# Designing a nanobody against a Streptomyces DUF6415 protein

The target is a DUF6415 family natural product biosynthesis protein from Streptomyces.

Target sequence: MSTTARGIPDAEAGALPIDLAVMREAAARMPAEGGGAPLSDEDLETLRLQLREHLALLVPAVEAAADGLPEGGEARRSARAFVFAARAHLRLGRGDTRLVRLSVVRKLADSVRTLCGHLERMAAS

Starting nanobody, numbered sequentially rather than by an antibody scheme: EVQLVESGGGLVQAGGSLRLSCVASGITIDDDIMAWYRQPPGNERDWVATIGRFLISYADSVKGRFTVSRDNAKNTLYLQMNSLEPEDTATYYCWDLDNKIWGQGTLVTVSS

In silico complex, binder last:
Amino acid sequence: MSTTARGIPDAEAGALPIDLAVMREAAARMPAEGGGAPLSDEDLETLRLQLREHLALLVPAVEAAADGLPEGGEARRSARAFVFAARAHLRLGRGDTRLVRLSVVRKLADSVRTLCGHLERMAAS
Amino acid sequence: EVQLVESGGGLVQAGGSLRLSCVASGITIDDDIMAWYRQPPGNERDWVATIGRFLISYADSVKGRFTVSRDNAKNTLYLQMNSLEPEDTATYYCWDLDNKIWGQGTLVTVSS
Repeated sequence: MSTTARGIPDAEAGALPIDLAVMREAAARMPAEGGGAPLSDEDLETLRLQLREHLALLVPAVEAAADGLPEGGEARRSARAFVFAARAHLRLGRGDTRLVRLSVVRKLADSVRTLCGHLERMAAS
Repeated sequence: EVQLVESGGGLVQAGGSLRLSCVASGITIDDDIMAWYRQPPGNERDWVATIGRFLISYADSVKGRFTVSRDNAKNTLYLQMNSLEPEDTATYYCWDLDNKIWGQGTLVTVSS
């Protein structure tokens, strides 16, 4: 059985909508610096998975929006650089110690905040 | 091998209800970001709803009438459609963002 999807529209033609408020609220559970609310190990793992889900939506949305920007422009280069960083963060494992687990979650939260900012700026232009 | 198969479409009168199913085989859809799209006759495909482990969202045109859900034990995504209107007439497709596969579609026709 082939994936007879030749004539079927694919997802890149219709970007999935992003609710910036929802994604920013999740990222706020792990502030960039200075201790956030104390999280149990279980809640930290839940937040890690949630932020990864948000990035799975944000990365393709930012890429699609950036492709519509002028080639060679600073905005396009910046958006692509942060998409690259977010993908690198998505490749990180959970972490073996609580210190590493916190570091991983902070990186994911930073990527969510950054990509939300890029989408907001590109939508305003 | 790997596929999504929608079912449950058909002809229904305005005000009626249908439940669509999207059964996955060859993959497990646990925690995948899944979406429903629809393509009205002669028109472009429109987003309807998204479900992930931590998020659920709907197009404004279907909020309050449609509910997306998932049964991981059955490896199945659902779309409950209530208070159907003729404007809901379309071929409905499920999409798995994580695996990047579409279903084949199921036709819903809502008559006046």

Every effect described comes from a computer model's assessment of the interface, so structures and outcomes alike are predicted, not measured.

## Binder residues 54 to 56 in CDR2

What happens when L55R puts a positive charge into the binder's CDR2 loop?

Prediction: The variant ranks far worse than the starting design. Binder L55 rests against target E53 and L57, and its backbone hydrogen-bonds to E53. With arginine there, the model cannot place the nanobody reliably. A charged group probably suits this partly nonpolar spot poorly, despite the glutamate nearby.

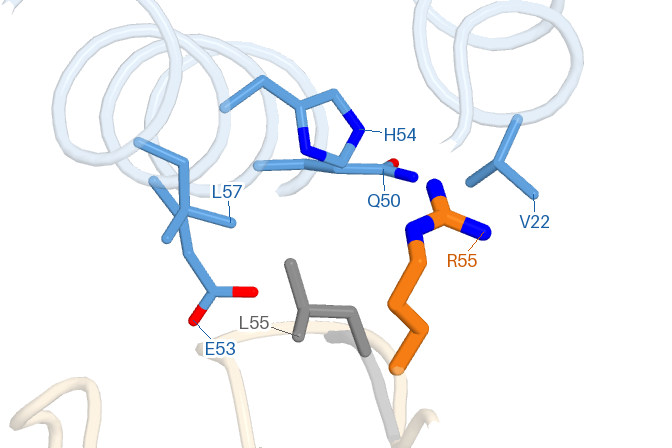
L55R overlaid on the earlier pose near target V22, E53 and L57, with the old side chain gray, the new one orange and target residues blue. These views use one predicted model apiece and draw its polar contacts as dashes; the description keeps to bonds found in a majority of the models.

How does F54Q, which trades an aromatic ring for an amide, fare?

Prediction: Predicted binding is much weaker. Binder F54 lies along the target's helical residues T46, L49, Q50 and E53. The glutamine variant docks differently, keeping the backbone hydrogen bond to target E53 but leaning on target L57 instead. The broad ring seems to cover this helix in a way that a flexible, polar side chain cannot.

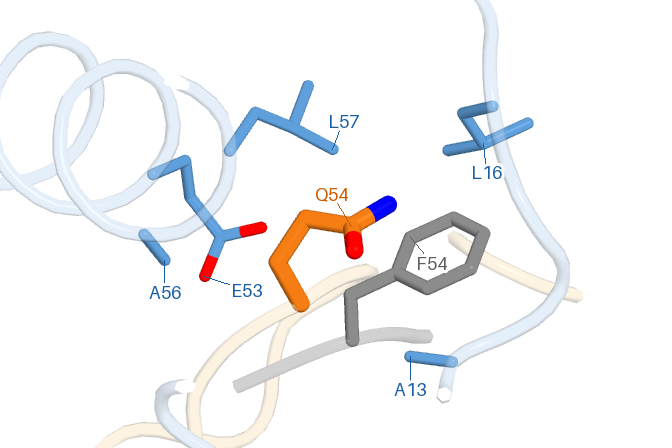
F54Q near target L16, E53 and L57, with the old binder overlaid on the new pose.

And what does F54R do at the same position?

Prediction: By the model, this variant is far less likely to bind. Where phenylalanine gives a defined fit along the target helix, arginine yields no dependable arrangement. Since arginine is also large, size alone does not appear to replace a flat, nonpolar ring.

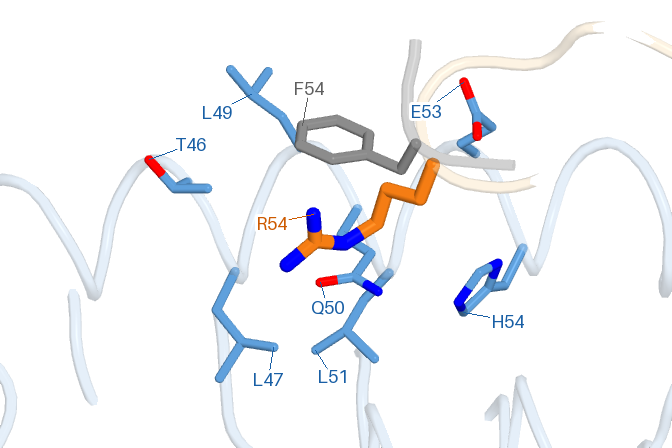
F54R overlaid on the earlier pose, beside target T46, L49, Q50 and E53.

What comes of I56S, a swap to a small polar side chain?

Prediction: The ranking is essentially unchanged. Binder I56 has no consistent contact with the target. In a different pose, S56 hydrogen-bonds to the backbone of target A15 and L16, while its own backbone pairs with that of target L16 and I18. These bonds bring no net gain, so the starting sequence remains the working design.

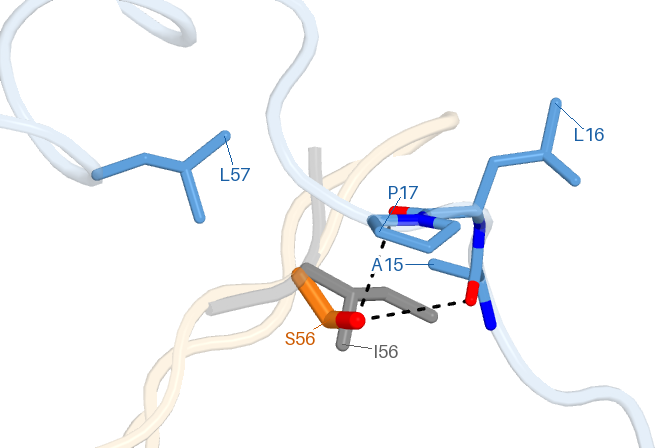
I56S near target A15, L16 and P17, with the old binder overlaid on the new pose.

## The flanks of CDR2, with CDR1 and CDR3

What is the effect of S57N+L97V, one swap in CDR2 and one in CDR3?

Prediction: The predicted effect is positive, and both swaps enter the working design. Binder S57 has no lasting partner, whereas N57 grazes target P17 and D19. Binder L97 lightly meets target L16, A56 and L57, and the shorter V97 reaches only L16.

The pose also shifts. Binder K100 gains a salt bridge to target E12, and binder W102 exchanges its packing against target A11 for a hydrogen bond to that residue's backbone. This trial alone cannot say which swap is responsible.

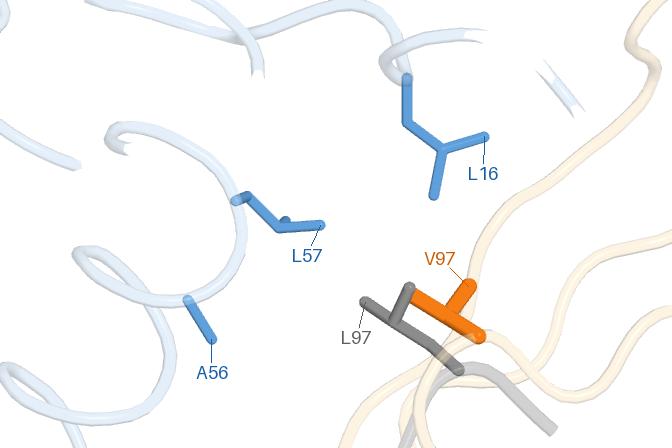
L97V beside target L16, A56 and L57.

What does adding a single methyl group through G52A do?

Prediction: It ranks far below the new working design. Binder G52 only skims target E53, while A52 presses against it. The nanobody shifts and loses two hydrogen bonds, from its L55 backbone to target E53 and from its W102 to the backbone of target A11. Glycine probably leaves the room, or allows the backbone shape, that CDR2 needs to sit close.

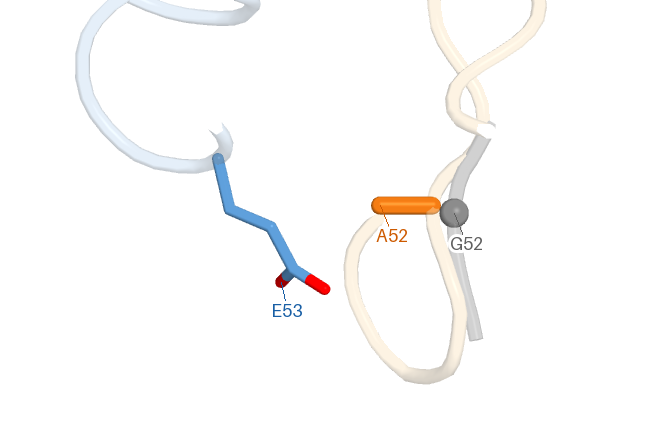
G52A next to target E53, with the old binder overlaid on the new pose.

How does the binder respond to I33V+L55R?

Prediction: Modelled binding is far weaker. In the working design, binder I33 in CDR1 and L55 in CDR2 both sit against target E53 and L57. The double variant has no trustworthy placement. L55R is already very costly in the starting design and could account for this, but the shares of the two swaps cannot be separated here.

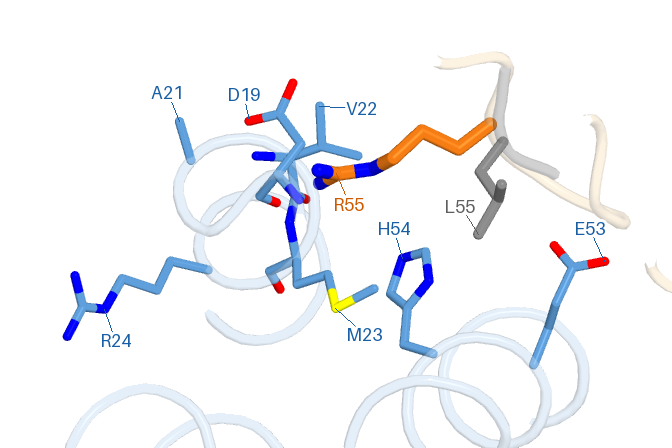
L55R overlaid on the earlier pose, near target D19, V22, M23 and E53.

What follows from D31R+R53L, which reverses one charge and removes another?

Prediction: The pair ranks worse. Binder D31 makes glancing contact with target E53, and R31 makes equally faint contact with target L49. Binder position 53 keeps its backbone hydrogen bond to target E53 as either arginine or leucine. These contacts do not explain the decline, and neither swap can be singled out.

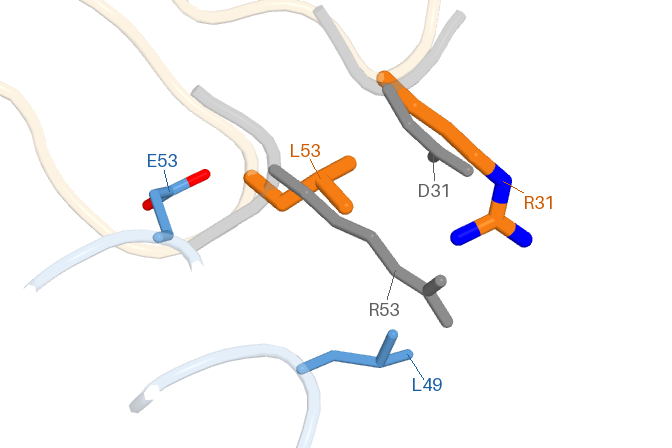
D31R+R53L with target L49 and E53.

Where does G52E+V97A leave the design?

Prediction: The model finds it much less likely to bind. Before the swaps, binder G52 is just within reach of target E53, as binder V97 is of target L16. Afterwards, no convincing complex emerges. A glutamate at 52 could both crowd and repel target E53, which would fit the G52A result, although V97A may contribute too.

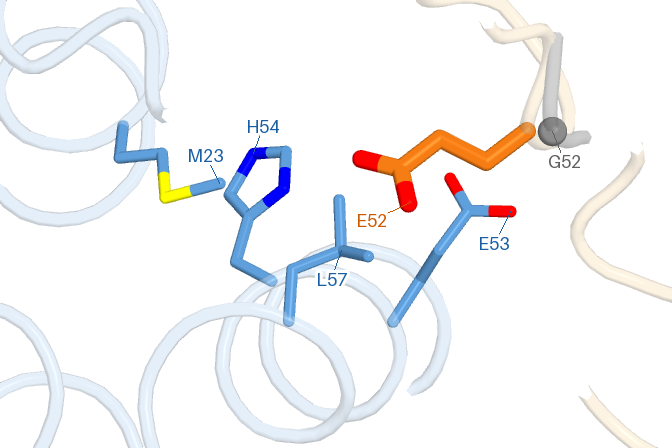
G52E overlaid on the earlier pose, among target M23, E53, H54 and L57.

What if N57S restores the original serine while binder V97 stays?

Prediction: The predicted effect is negative. The light contacts of binder N57 with target P17 and D19 disappear, and serine forms nothing steady in their place. This isolates one half of the earlier pair and shows that asparagine contributes, probably because it reaches farther toward the target loop. N57 stays in the working design.

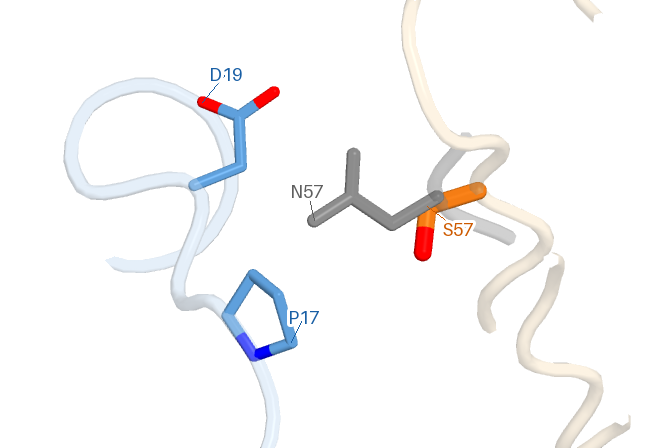
N57S near target P17 and D19.

## Binder residues around target E53

How does F54Q fare now that the working design carries S57N+L97V?

Prediction: Once again it ranks far worse. Binder F54 spans target T46, L49, Q50 and E53, and with glutamine the model this time reaches no reliable pose. A large loss in two backgrounds supports reading the ring as an anchor on the target helix.

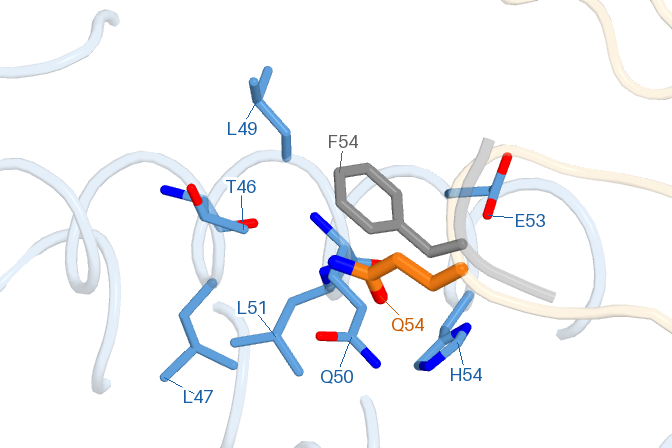
F54Q overlaid on the earlier pose, along target T46, L49, Q50 and E53.

Does L55I, which moves the branch point of the side chain, matter?

Prediction: Predicted binding stays about the same, and the swap is not adopted. Binder I55 keeps the backbone hydrogen bond to target E53 and the contact with target L57, while giving up leucine's packing against E53. Set beside L55R, this suggests that nonpolar character matters more here than leucine's exact shape.

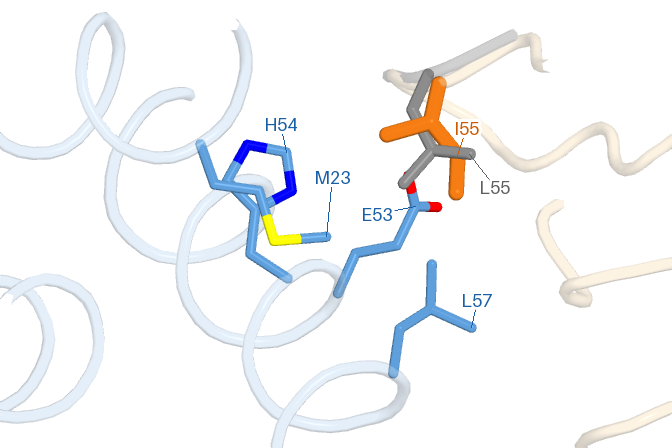
L55I among target M23, E53, H54 and L57.

What does I33V do on its own?

Prediction: The predicted effect is strongly negative. Valine is one carbon smaller, yet it still lies against target E53 and L57. Elsewhere, binder W102 loses its hydrogen bond to the backbone of target A11, and binder K100 comes close to the like charge of target R87. The local contacts do not explain so large a loss, though a slightly looser fit may disturb distant parts of the interface.

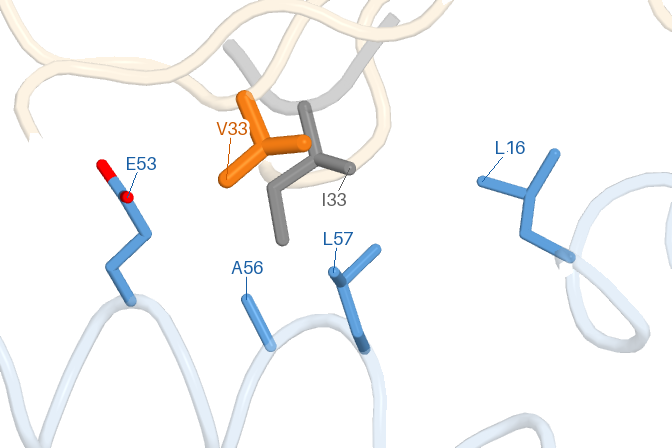
I33V with target L16, E53, A56 and L57.

What happens when R53Y places an aromatic ring beside binder F54?

Prediction: Binding becomes far less likely, according to the model. Binder R53 holds target E53 through a backbone hydrogen bond, which tyrosine could in principle also make, yet the variant cannot be placed with confidence. The contacts leave this unexplained. Arginine may support the loop's shape or offer a helpful charge near the glutamate, and either would fit the decline with D31R+R53L.

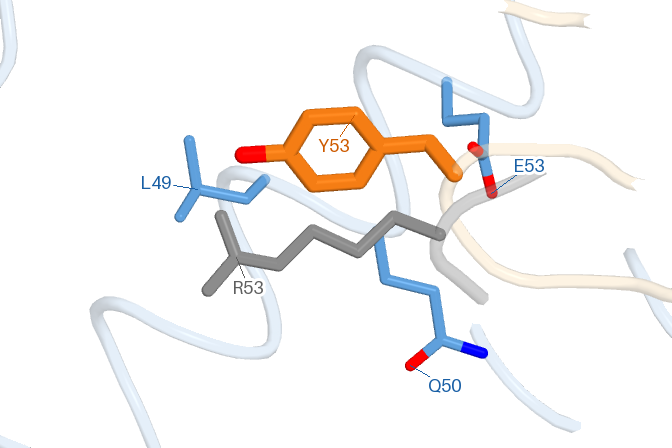
R53Y overlaid on the earlier pose, near target L49, Q50 and E53.

What happens when L55Y places the same ring on the other side of binder F54?

Prediction: Predicted binding is stronger, and Y55 joins the working design. Leucine contacts only target E53 and L57. Tyrosine gives up the packing and backbone bond with E53 but nestles against target D19, V22, M23, H54 and L57, and it hydrogen-bonds to the D19 backbone. Binder N57 also gains a hydrogen bond to the backbone of target P17.

Tyrosine seems to suit this site because its ring supplies a wider nonpolar surface, while its hydroxyl can bond without bringing a charge.

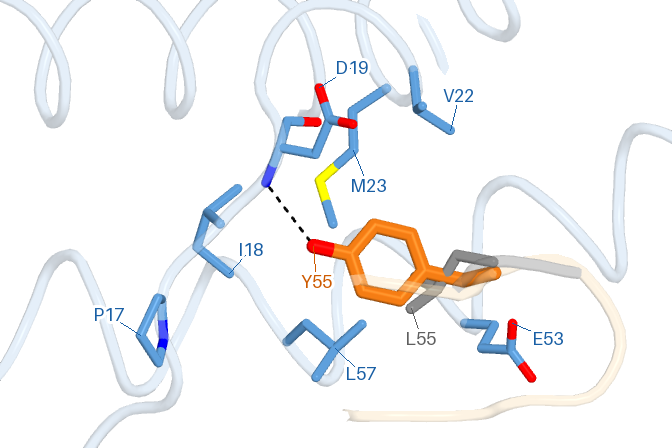
L55Y among target P17, D19, V22, M23, E53 and L57.

## Binder residues facing the target loop from L16 to D19

What does N57R do, given the acidic target D19 nearby?

Prediction: It ranks far worse than the working design. Binder R57 lies against target D19 and forms a salt bridge with it, but asparagine's hydrogen bond to the backbone of target P17 is gone. The pose shifts, and binder Y55 loses contact with target H54 while gaining a backbone bond to target E53. The new charge pair apparently cannot make up for the disturbed fit.

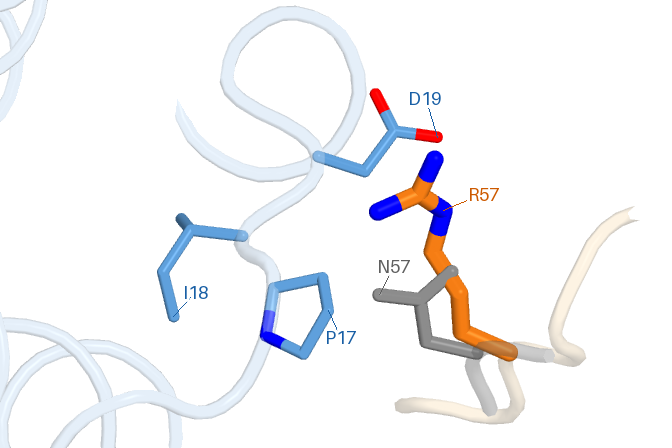
N57R beside target P17, I18 and D19.

How about N57V, which makes that position small and nonpolar?

Prediction: Expected binding is much weaker, and the model settles on no credible complex. A valine side chain cannot form the hydrogen bond that binder N57 makes to the backbone of target P17. Together with the serine and arginine trials, this points to a need for a polar group at a particular reach.

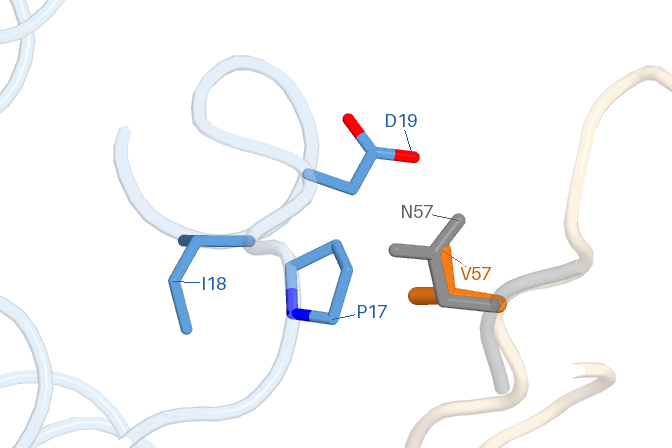
N57V overlaid on the earlier pose, beside target P17, I18 and D19.

What results from V97N+D98K, two neighboring swaps in CDR3?

Prediction: The predicted effect is roughly neutral, so the working design keeps V97 and D98. Binder N97 sits more fully against target L16 than valine does, and binder position 98 has no regular target contact with either charge. Binder Y55 adds a hydrogen bond to the backbone of target P17. As with I56S, extra contacts do not necessarily raise the ranking.

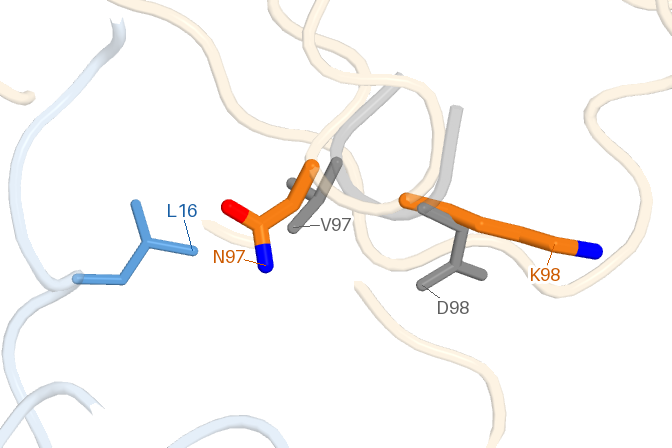
V97N+D98K near target L16.

## The whole interface

The best design overall carries L55Y+S57N+L97V. It ranks far better than the starting nanobody, and its interface is predicted with confidence.

Final sequence: EVQLVESGGGLVQAGGSLRLSCVASGITIDDDIMAWYRQPPGNERDWVATIGRFYINYADSVKGRFTVSRDNAKNTLYLQMNSLEPEDTATYYCWDVDNKIWGQGTLVTVSS

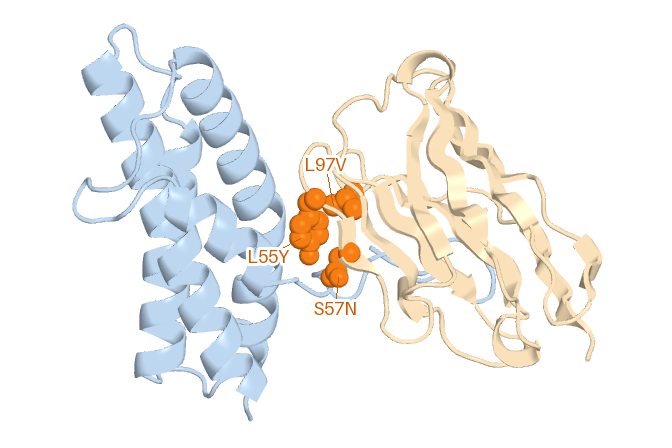
The final complex, with the target pale blue, the binder pale orange and the side chains changed by L55Y+S57N+L97V as orange spheres.

What does this target want from a binder?

The predictions favor two aromatic side chains in CDR2. Binder F54 covers target T46, L49, Q50 and E53, while binder Y55 reaches across target V22, M23, H54 and L57 and bonds to the D19 backbone. Beside them, the model prefers isoleucine at binder position 33, against target E53 and L57, and asparagine at binder position 57, bonded to the backbone of target P17. The backbones of binder R53 and F54 both hold target E53.

Residues that no trial changes cover the target's N-terminal loop. Binder Y37 meets target L16, binder W47 meets P17 and binder W95 meets E12, while binder R45, Y93 and W102 gather around target I8. Their individual importance is untested. Binder positions 56, 97 and 98 accept some change with little predicted effect.

On the binder, the predictions argue against a polar or charged replacement for F54, arginine at 55 or 57, serine or valine at 57, and shortening I33. They also favor leaving G52 without a side chain and keeping R53. Although the target presents acidic residues here, no trial that introduces an arginine ranks better. The model favors close aromatic packing and well-placed hydrogen bonds to the target's backbone.